Student: How does a binder cover a strip of greasy helical side chains while also satisfying the charged residues along its edges? That is the problem posed by this site on a zinc-finger domain-containing protein from Mycobacteriaceae.

The target is: MTVYDNTVPAIDCVEFVHLVDDLVDSDPQQWGAIVEKHLQDCPPCLVYLQQMLDLKILLNVAFDGEKLSNEQIAGVINAINAFRTSEQ

The starting design, an 89-residue minibinder, is: SPAEEEERLARLMFQQLLALANALIATIRALKRERRESPGDEEVEERFERKRRVLREIIERMVEGMRGTPFAEEAEEFARENLRFLDEN

Modelled complex:
């Protein structure tokens, strides 16, 4: 099983969190060995990623059947990102 | 330290829930205005109810997820204030 390959470079949780926006919008089969190793090694980051995936689902339910403008979509994304980046 | 990492992640999780909740609150405020301007519009009411359901779910996740963290009291306060908002027209 290649998921526990110790030759794969490790990343820390700060680096992982910066990747999460890209991960939630990508195919999990394309996440790669570095991400998969971190998720196996760090249960809190797995929970964090799962929350992000769940929030994406909830957002889709909230706006189901609606055609959002690019501005509306950007506004929601900006609100989420502002909390991540405004904390020093 | 592992404890510092867990607290940092809890803060980020709380901030994400807050961000989405605040975005939904803003959208719900706009829908409350639209409901007043178009009384009886079934499409507007369905959009409002859908967003209200999702906001309630996010608030419940916020309270449960922050239990036992330094953010628990703040999550509970957010819940109390915003459940009242959901009940107002």
């Amino acid at each position: 099983m290649t998921v526990y390959d110790n030759t794969v470079p490790a990343i820390d949780c700060v680096e992982f969190v910066h990747l999460v926006d890209d991960l939630v919008d990508s195919d999990p089969q394309q996440w790669g060995a570095i991400v998969e190793k971190h998720l196996q090694d760090c249960p809190p980051c797995l929970v964090y990623l799962q929350q992000m995936l769940d929030l994406k689902i909830l957002l889709n339910v909230a706006f189901d059947g609606e055609k959002l403008s690019n501005e509306q979509i950007a506004g929601v994304i900006n609100a989420i990102n502002a909390f991540r980046t405004s904390e020093q | 330290s592992p404890a510092e990492e867990e607290e940092r992640l809890a803060r980020l999780m709380f901030q994400q829930l807050l961000a989405l909740a605040n975005a939904l609150i803003a959208t719900i405020r706009a829908l409350k205005r639209e409901r007043r301007e178009s009384p009886g519009d079934e499409e507007v009411e369905e959009r409002f109810e859908r967003k209200r359901r999702v906001l309630r779910e996010i608030i419940e996740r916020m309270v449960e997820g922050m239990r036992g963290t330094p953010f628990a009291e703040e999550a509970e306060e957010f819940a109390r204030e915003n459940l009242r908002f959901l009940d107002e027209n």

Tutor: It uses two helices, laying nonpolar side chains against the strip and reaching the edges with polar ones. Every structure and binding outcome here comes from prediction, with nothing measured. Each variant is compared with the baseline, meaning the best design so far, and substitutions always refer to the binder.

Student: What does V54I/R61K do in helix 2?

Tutor: Predicted binding is much weaker. In the baseline, binder V54 rests against target L58, V61 and A62, while binder R61 lies on target L58 and forms a salt bridge with target D54. Both substitutions look conservative, but the variant has no reliable modelled pose, and their effects cannot be separated.

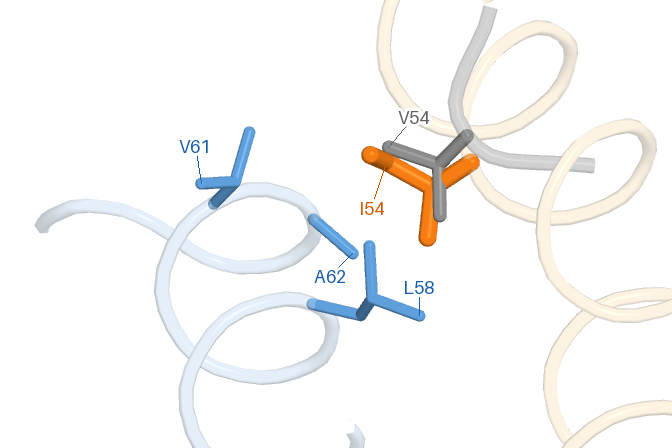
V54I near target L58, V61 and A62, with the old side chain gray, the new one orange and target residues blue. Only one of the repeated predictions is pictured each time, with dashes for its possible hydrogen bonds; the discussion ignores those that don't recur across predictions.

Student: And R61F alone?

Tutor: It is predicted to bind far more weakly, with no convincing placement on the target. Phenylalanine offers nonpolar surface but cannot pair with target D54, so the lost charge or the rigid ring may be responsible.

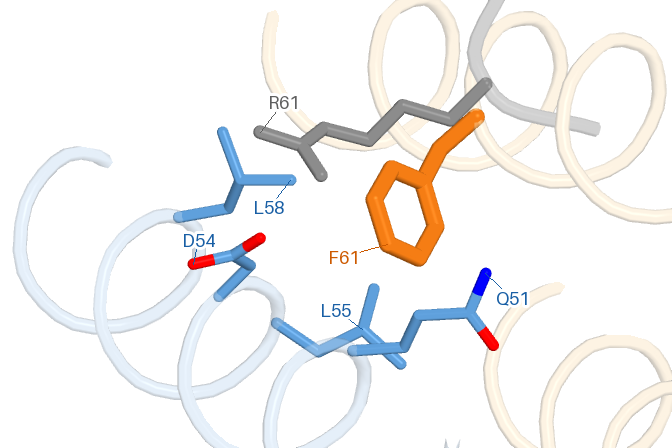
R61F beside target Q51, D54, L55 and L58.

Student: What about E5D/E6D in helix 1?

Tutor: Predicted binding is about the same, and the baseline stays. Aspartate keeps the charge with less reach: binder residue 5 leaves target C13, and residue 6 only grazes target P44. Those contacts seem to contribute little.

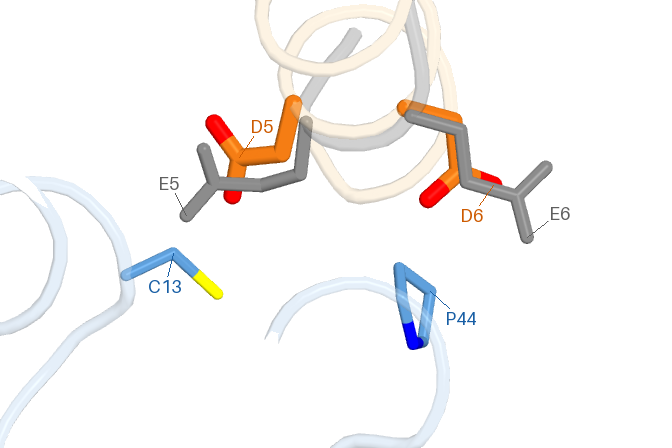
E5D/E6D with target C13 and P44.

Student: How does L20A fare, further along that helix?

Tutor: It outperforms in silico and becomes the baseline. Leucine touches target L55, whereas alanine meets both L55 and L59, and binder I58 now reaches target L55 too. A smaller side chain probably lets the helices nest more closely, outweighing the hydrogen bonds lost to target Y48 and Q51.

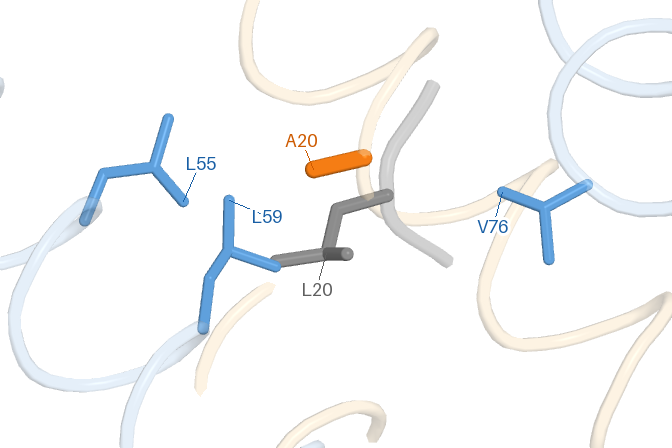
L20A among target L55, L59 and V76.

Student: What comes of A23E/L24I, a turn away?

Tutor: The pair is predicted to bind more tightly and is carried forward. Binder residue 23 trades target I80 for contact with F63 and a salt bridge to K67. Binder residue 24 moves from target F63 to L59 and A62. The whole binder shifts, taking its L9 onto target C13 and V17. The new charge pair, the new packing or both could account for the gain.

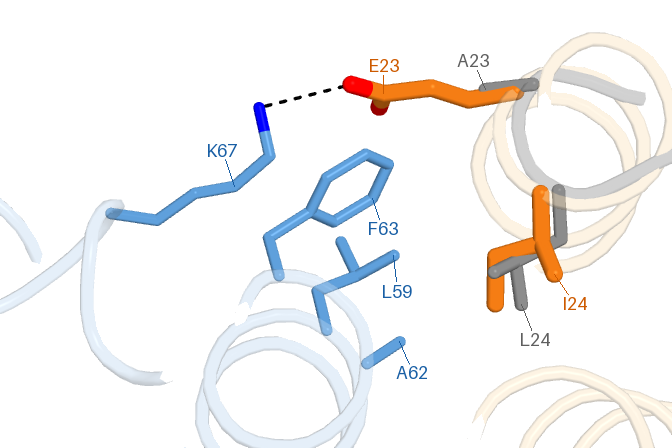
A23E/L24I with target L59, A62, F63 and K67, the old binder overlaid on the new pose.

Student: What happens with T27S/E64R?

Tutor: It underperforms in silico. Serine still touches target F63, as threonine does, and binder residue 64 in helix 2 has no lasting contact in either form. The pose moves, however, and the binder's E5, R8 and L9 lose contacts with target C13 or V14. This variant alone cannot say which substitution is responsible.

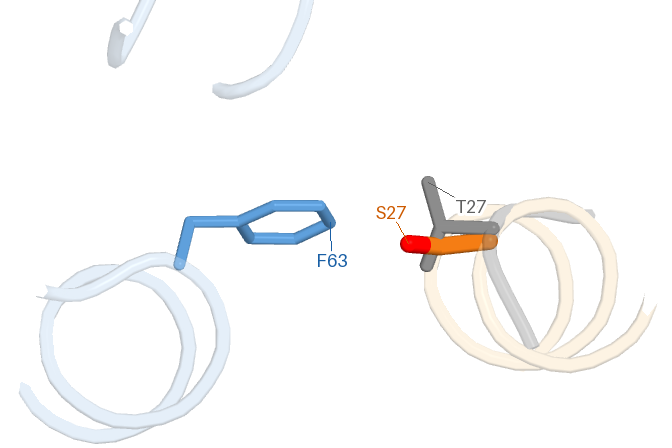
T27S beside target F63, the old binder overlaid on the new pose.

Student: And Q16K/G65I, one in each helix?

Tutor: Predicted binding is weaker. Lysine keeps glutamine's contact with target M52 and adds a salt bridge to target D21, while isoleucine reaches target Q51, which glycine does not. Binder I24 loses target A62, but the contacts do not clearly explain the result. An added salt bridge is no guarantee of improvement.

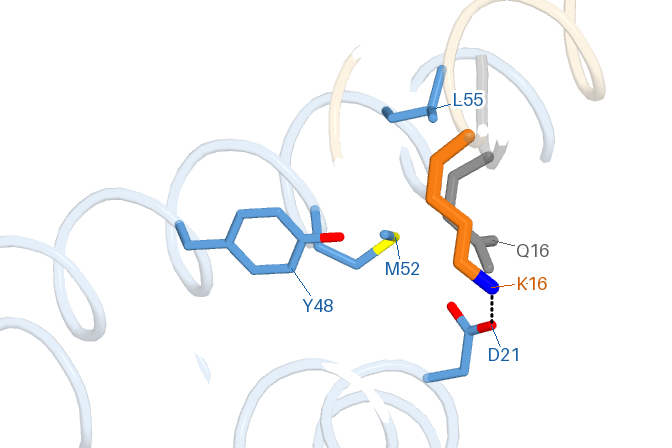
Q16K near target D21, Y48, M52 and L55.

Student: What does E64R do by itself?

Tutor: Predicted binding is essentially unchanged, so it is not kept. Neither side chain engages the target steadily. That points to T27S as the likelier cause of the earlier decline, perhaps because threonine's methyl group helps seat the helix against target F63.

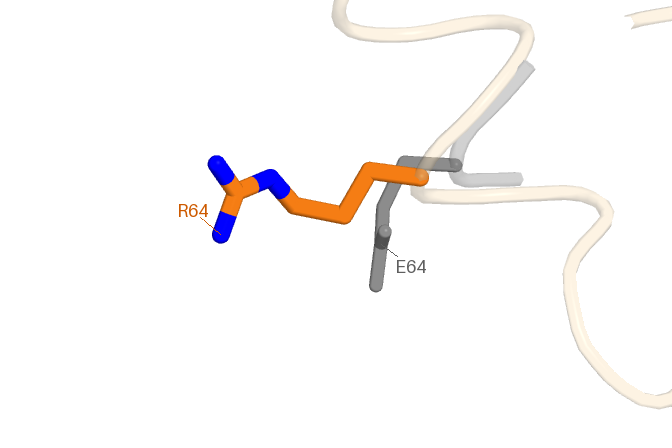
E64R, with no target residue near enough to draw.

Student: What if I24L restores the original leucine?

Tutor: It is predicted to destabilize the complex. Leucine keeps target L59 but exchanges A62 for F63, and binder L9 slips off target C13 and V17. The two side chains are isomers, so shape is the likely cause: isoleucine, branching next to the backbone, seems to fit this spot better.

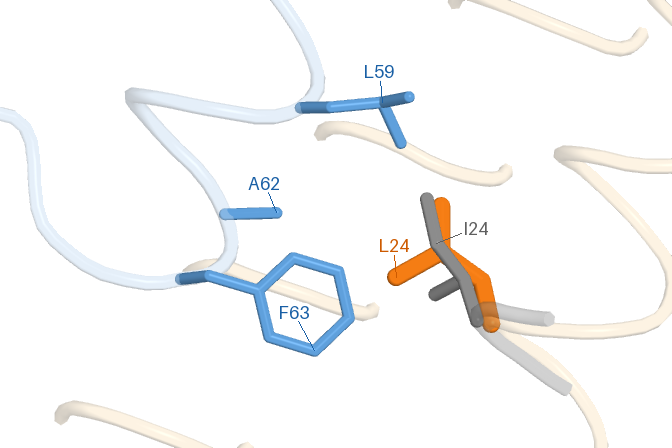
I24L with target L59, A62 and F63, the old binder overlaid on the new pose.

Student: How does E6R/R61F turn out?

Tutor: It underperforms badly in silico, with no dependable pose. In the baseline, binder E6 has no steady partner, while binder R61 lies against target L58. R61F is the natural suspect, given its effect alone on the starting design.

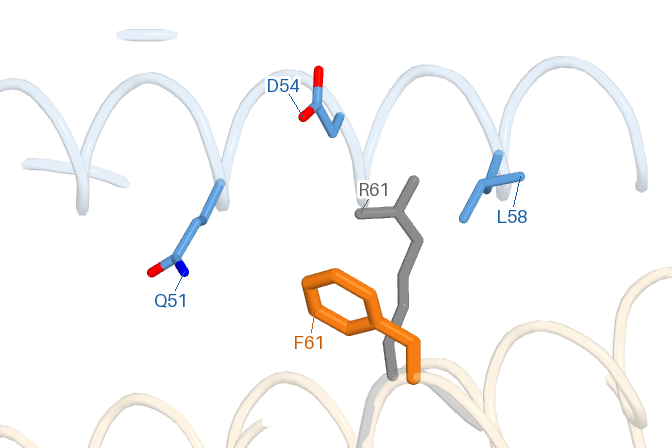
R61F near target Q51, D54 and L58, the variant overlaid on the earlier design's pose.

Student: And R61F/E64R?

Tutor: Predicted binding is again far weaker, and the binder's position is unresolved. Since E64R alone is neutral, replacing the arginine that covers target L58 probably does the damage. A new arginine one turn away does not compensate.

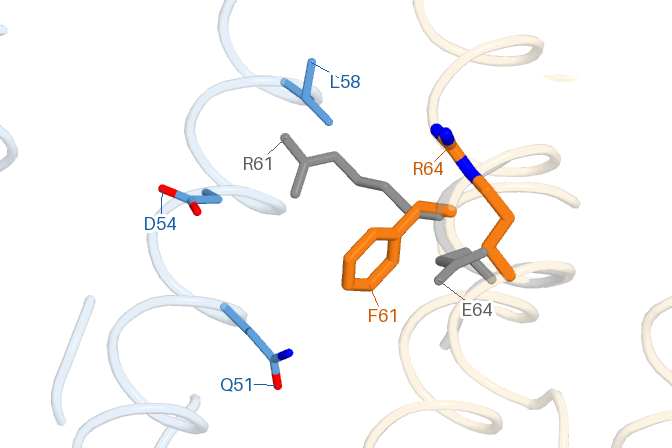
R61F/E64R with target Q51, D54 and L58, the variant overlaid on the earlier design's pose.

Student: What about A20G/V54L, shrinking one residue and enlarging another?

Tutor: It is predicted to destabilize the complex greatly. Glycine gives up alanine's packing on target L55 and L59, merely brushing L59 and F63. Leucine keeps target V61 and A62 but loses L58. Glycine may leave a gap and loosen the helix, and leucine may fit poorly, though neither effect is isolated.

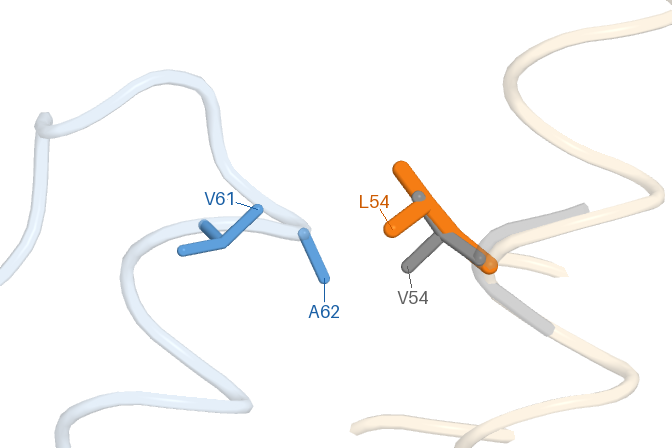
V54L beside target V61 and A62, the old binder overlaid on the new pose.

Student: What does R50H do in helix 2?

Tutor: It is predicted to bind much more weakly, and no trustworthy pose emerges. Binder R50 rests on target V61 and pairs with D64 in a target loop. Histidine is shorter and mostly uncharged, so it probably cannot do both jobs.

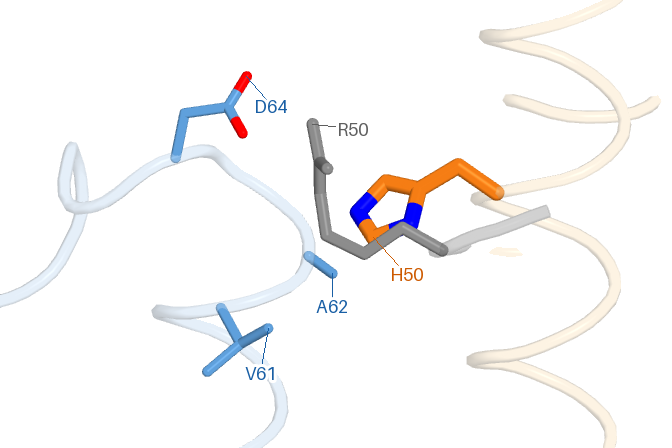
R50H near target V61, A62 and D64.

Student: How about R8G/Q16E in helix 1?

Tutor: It performs about level with the baseline in silico and is not adopted. Glycine drops arginine's contact with target V14, while glutamate touches target M52 just as glutamine does. Neither original side chain appears essential, though opposing effects could cancel.

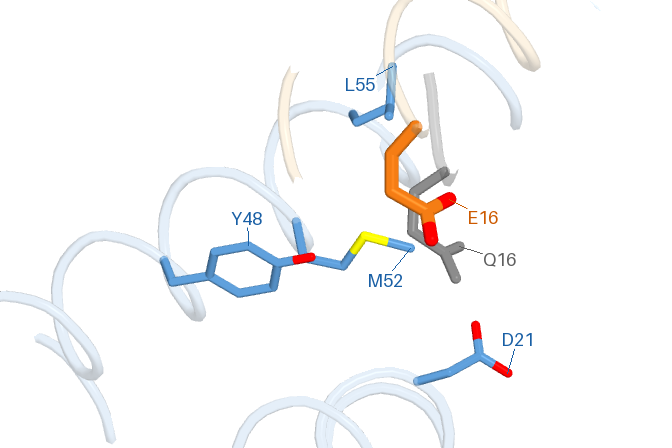
Q16E among target D21, Y48, M52 and L55.

Student: And E57K/I58M in helix 2?

Tutor: Predicted binding is far weaker. In the baseline, binder E57 leans on target L58, and binder I58 on target L55. The variant has no reliable pose to inspect, so the cause could be the reversed charge, the longer and more flexible methionine, or both.

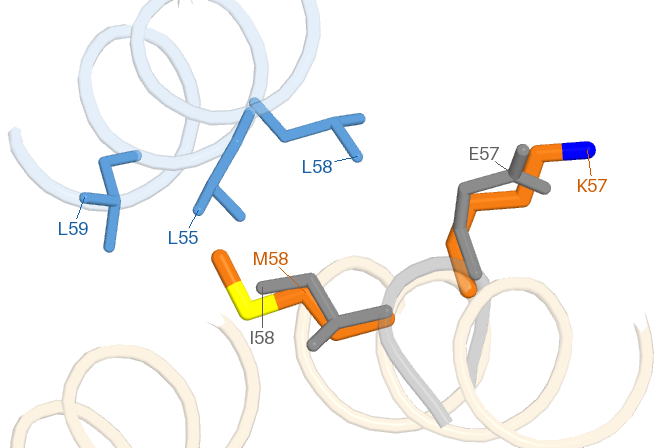
E57K/I58M with target L55, L58 and L59.

Student: What happens with R8V/L9I, early in helix 1?

Tutor: It is predicted to stabilize the complex and becomes the baseline. Valine keeps arginine's contact with target V14, and isoleucine adds target Y48 to leucine's C13 and V17. Binder I58 also gains target L58. Compact nonpolar side chains plausibly suit this patch, even though binder E5 now sits near the like charge of target D12.

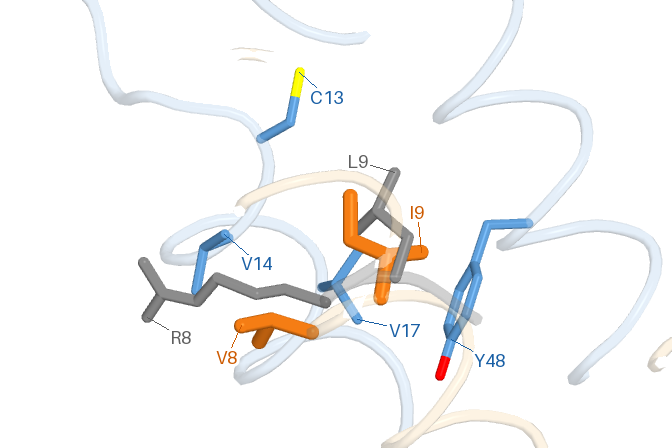
R8V/L9I against target C13, V14, V17 and Y48.

Student: What does I9L/S38H do?

Tutor: Predicted binding hardly changes, and the baseline stands. Leucine holds target C13 and V17 while swapping Y48 for V14. Binder residue 38 lies in a loop, with no steady target contact as serine or histidine.

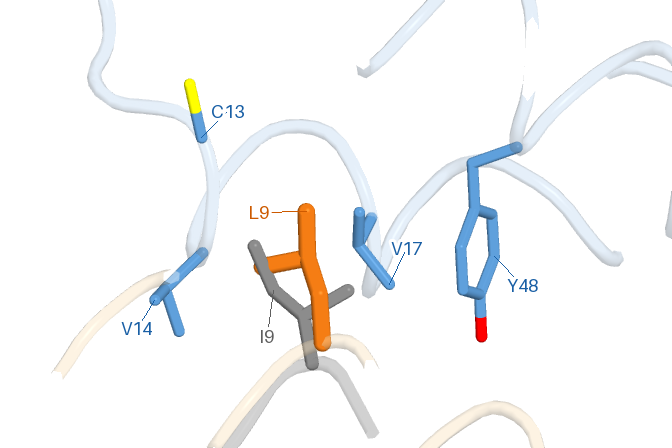
I9L beside target C13, V14, V17 and Y48.

Student: And I9L/E64R?

Tutor: It roughly matches the baseline in silico and is not kept. Here leucine touches target C13, V17 and Y48, as isoleucine does, and binder residue 64 still has no partner. Position 9 seems to accept either isomer, hinting that R8V matters more in the earlier pair, although no variant tests it alone.

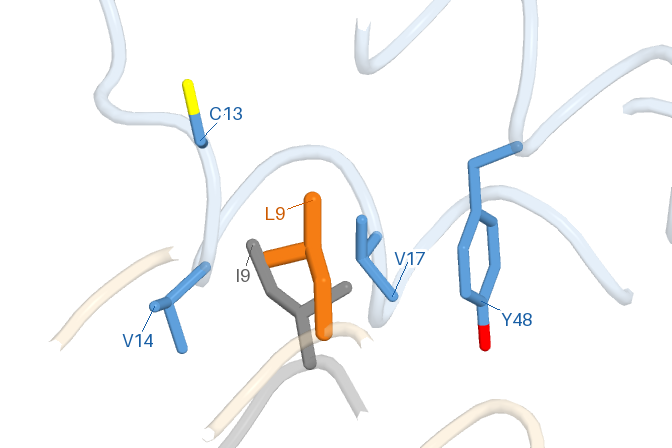
I9L with target C13, V14, V17 and Y48.

Student: Which design comes out best overall?

Tutor: The one carrying R8V/L9I/L20A/A23E/L24I. It is predicted to bind far more tightly than the start, with a confidently modelled interface.

Its sequence is: SPAEEEEVIARLMFQQLLAAANEIIATIRALKRERRESPGDEEVEERFERKRRVLREIIERMVEGMRGTPFAEEAEEFARENLRFLDEN

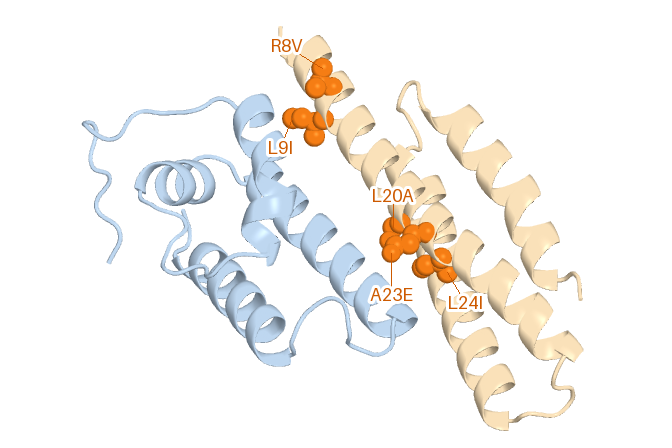
The whole final complex, with the target pale blue, the binder pale orange and side chains that differ from the start as orange spheres.

Student: So what does this target want from a binder?

Tutor: The predictions favor closely fitted nonpolar side chains over target L55, L58, L59, V61 and A62. On the binder, that means a small alanine at 20 and isoleucine rather than leucine at 24, with V54 and I58 retained. Valine at 8 and isoleucine or leucine at 9 cover the patch around target V14 and V17, and threonine at 27 sits against target F63.

At the edges, they favor long charged side chains that pack with their stems and pair with their tips: binder R50 with target D64, binder R61 with target D54, and binder E23 with target K67. Binder positions 38 and 64 seem to matter little.

They argue against histidine at 50, phenylalanine at 61 and probably serine at 27. The pairs V54I/R61K, A20G/V54L, E57K/I58M and Q16K/G65I are also disfavored, though the blame within each is unresolved. Around the target's leucines, even a conservative substitution can weaken predicted binding, so side-chain shape deserves as much attention as hydrophobicity.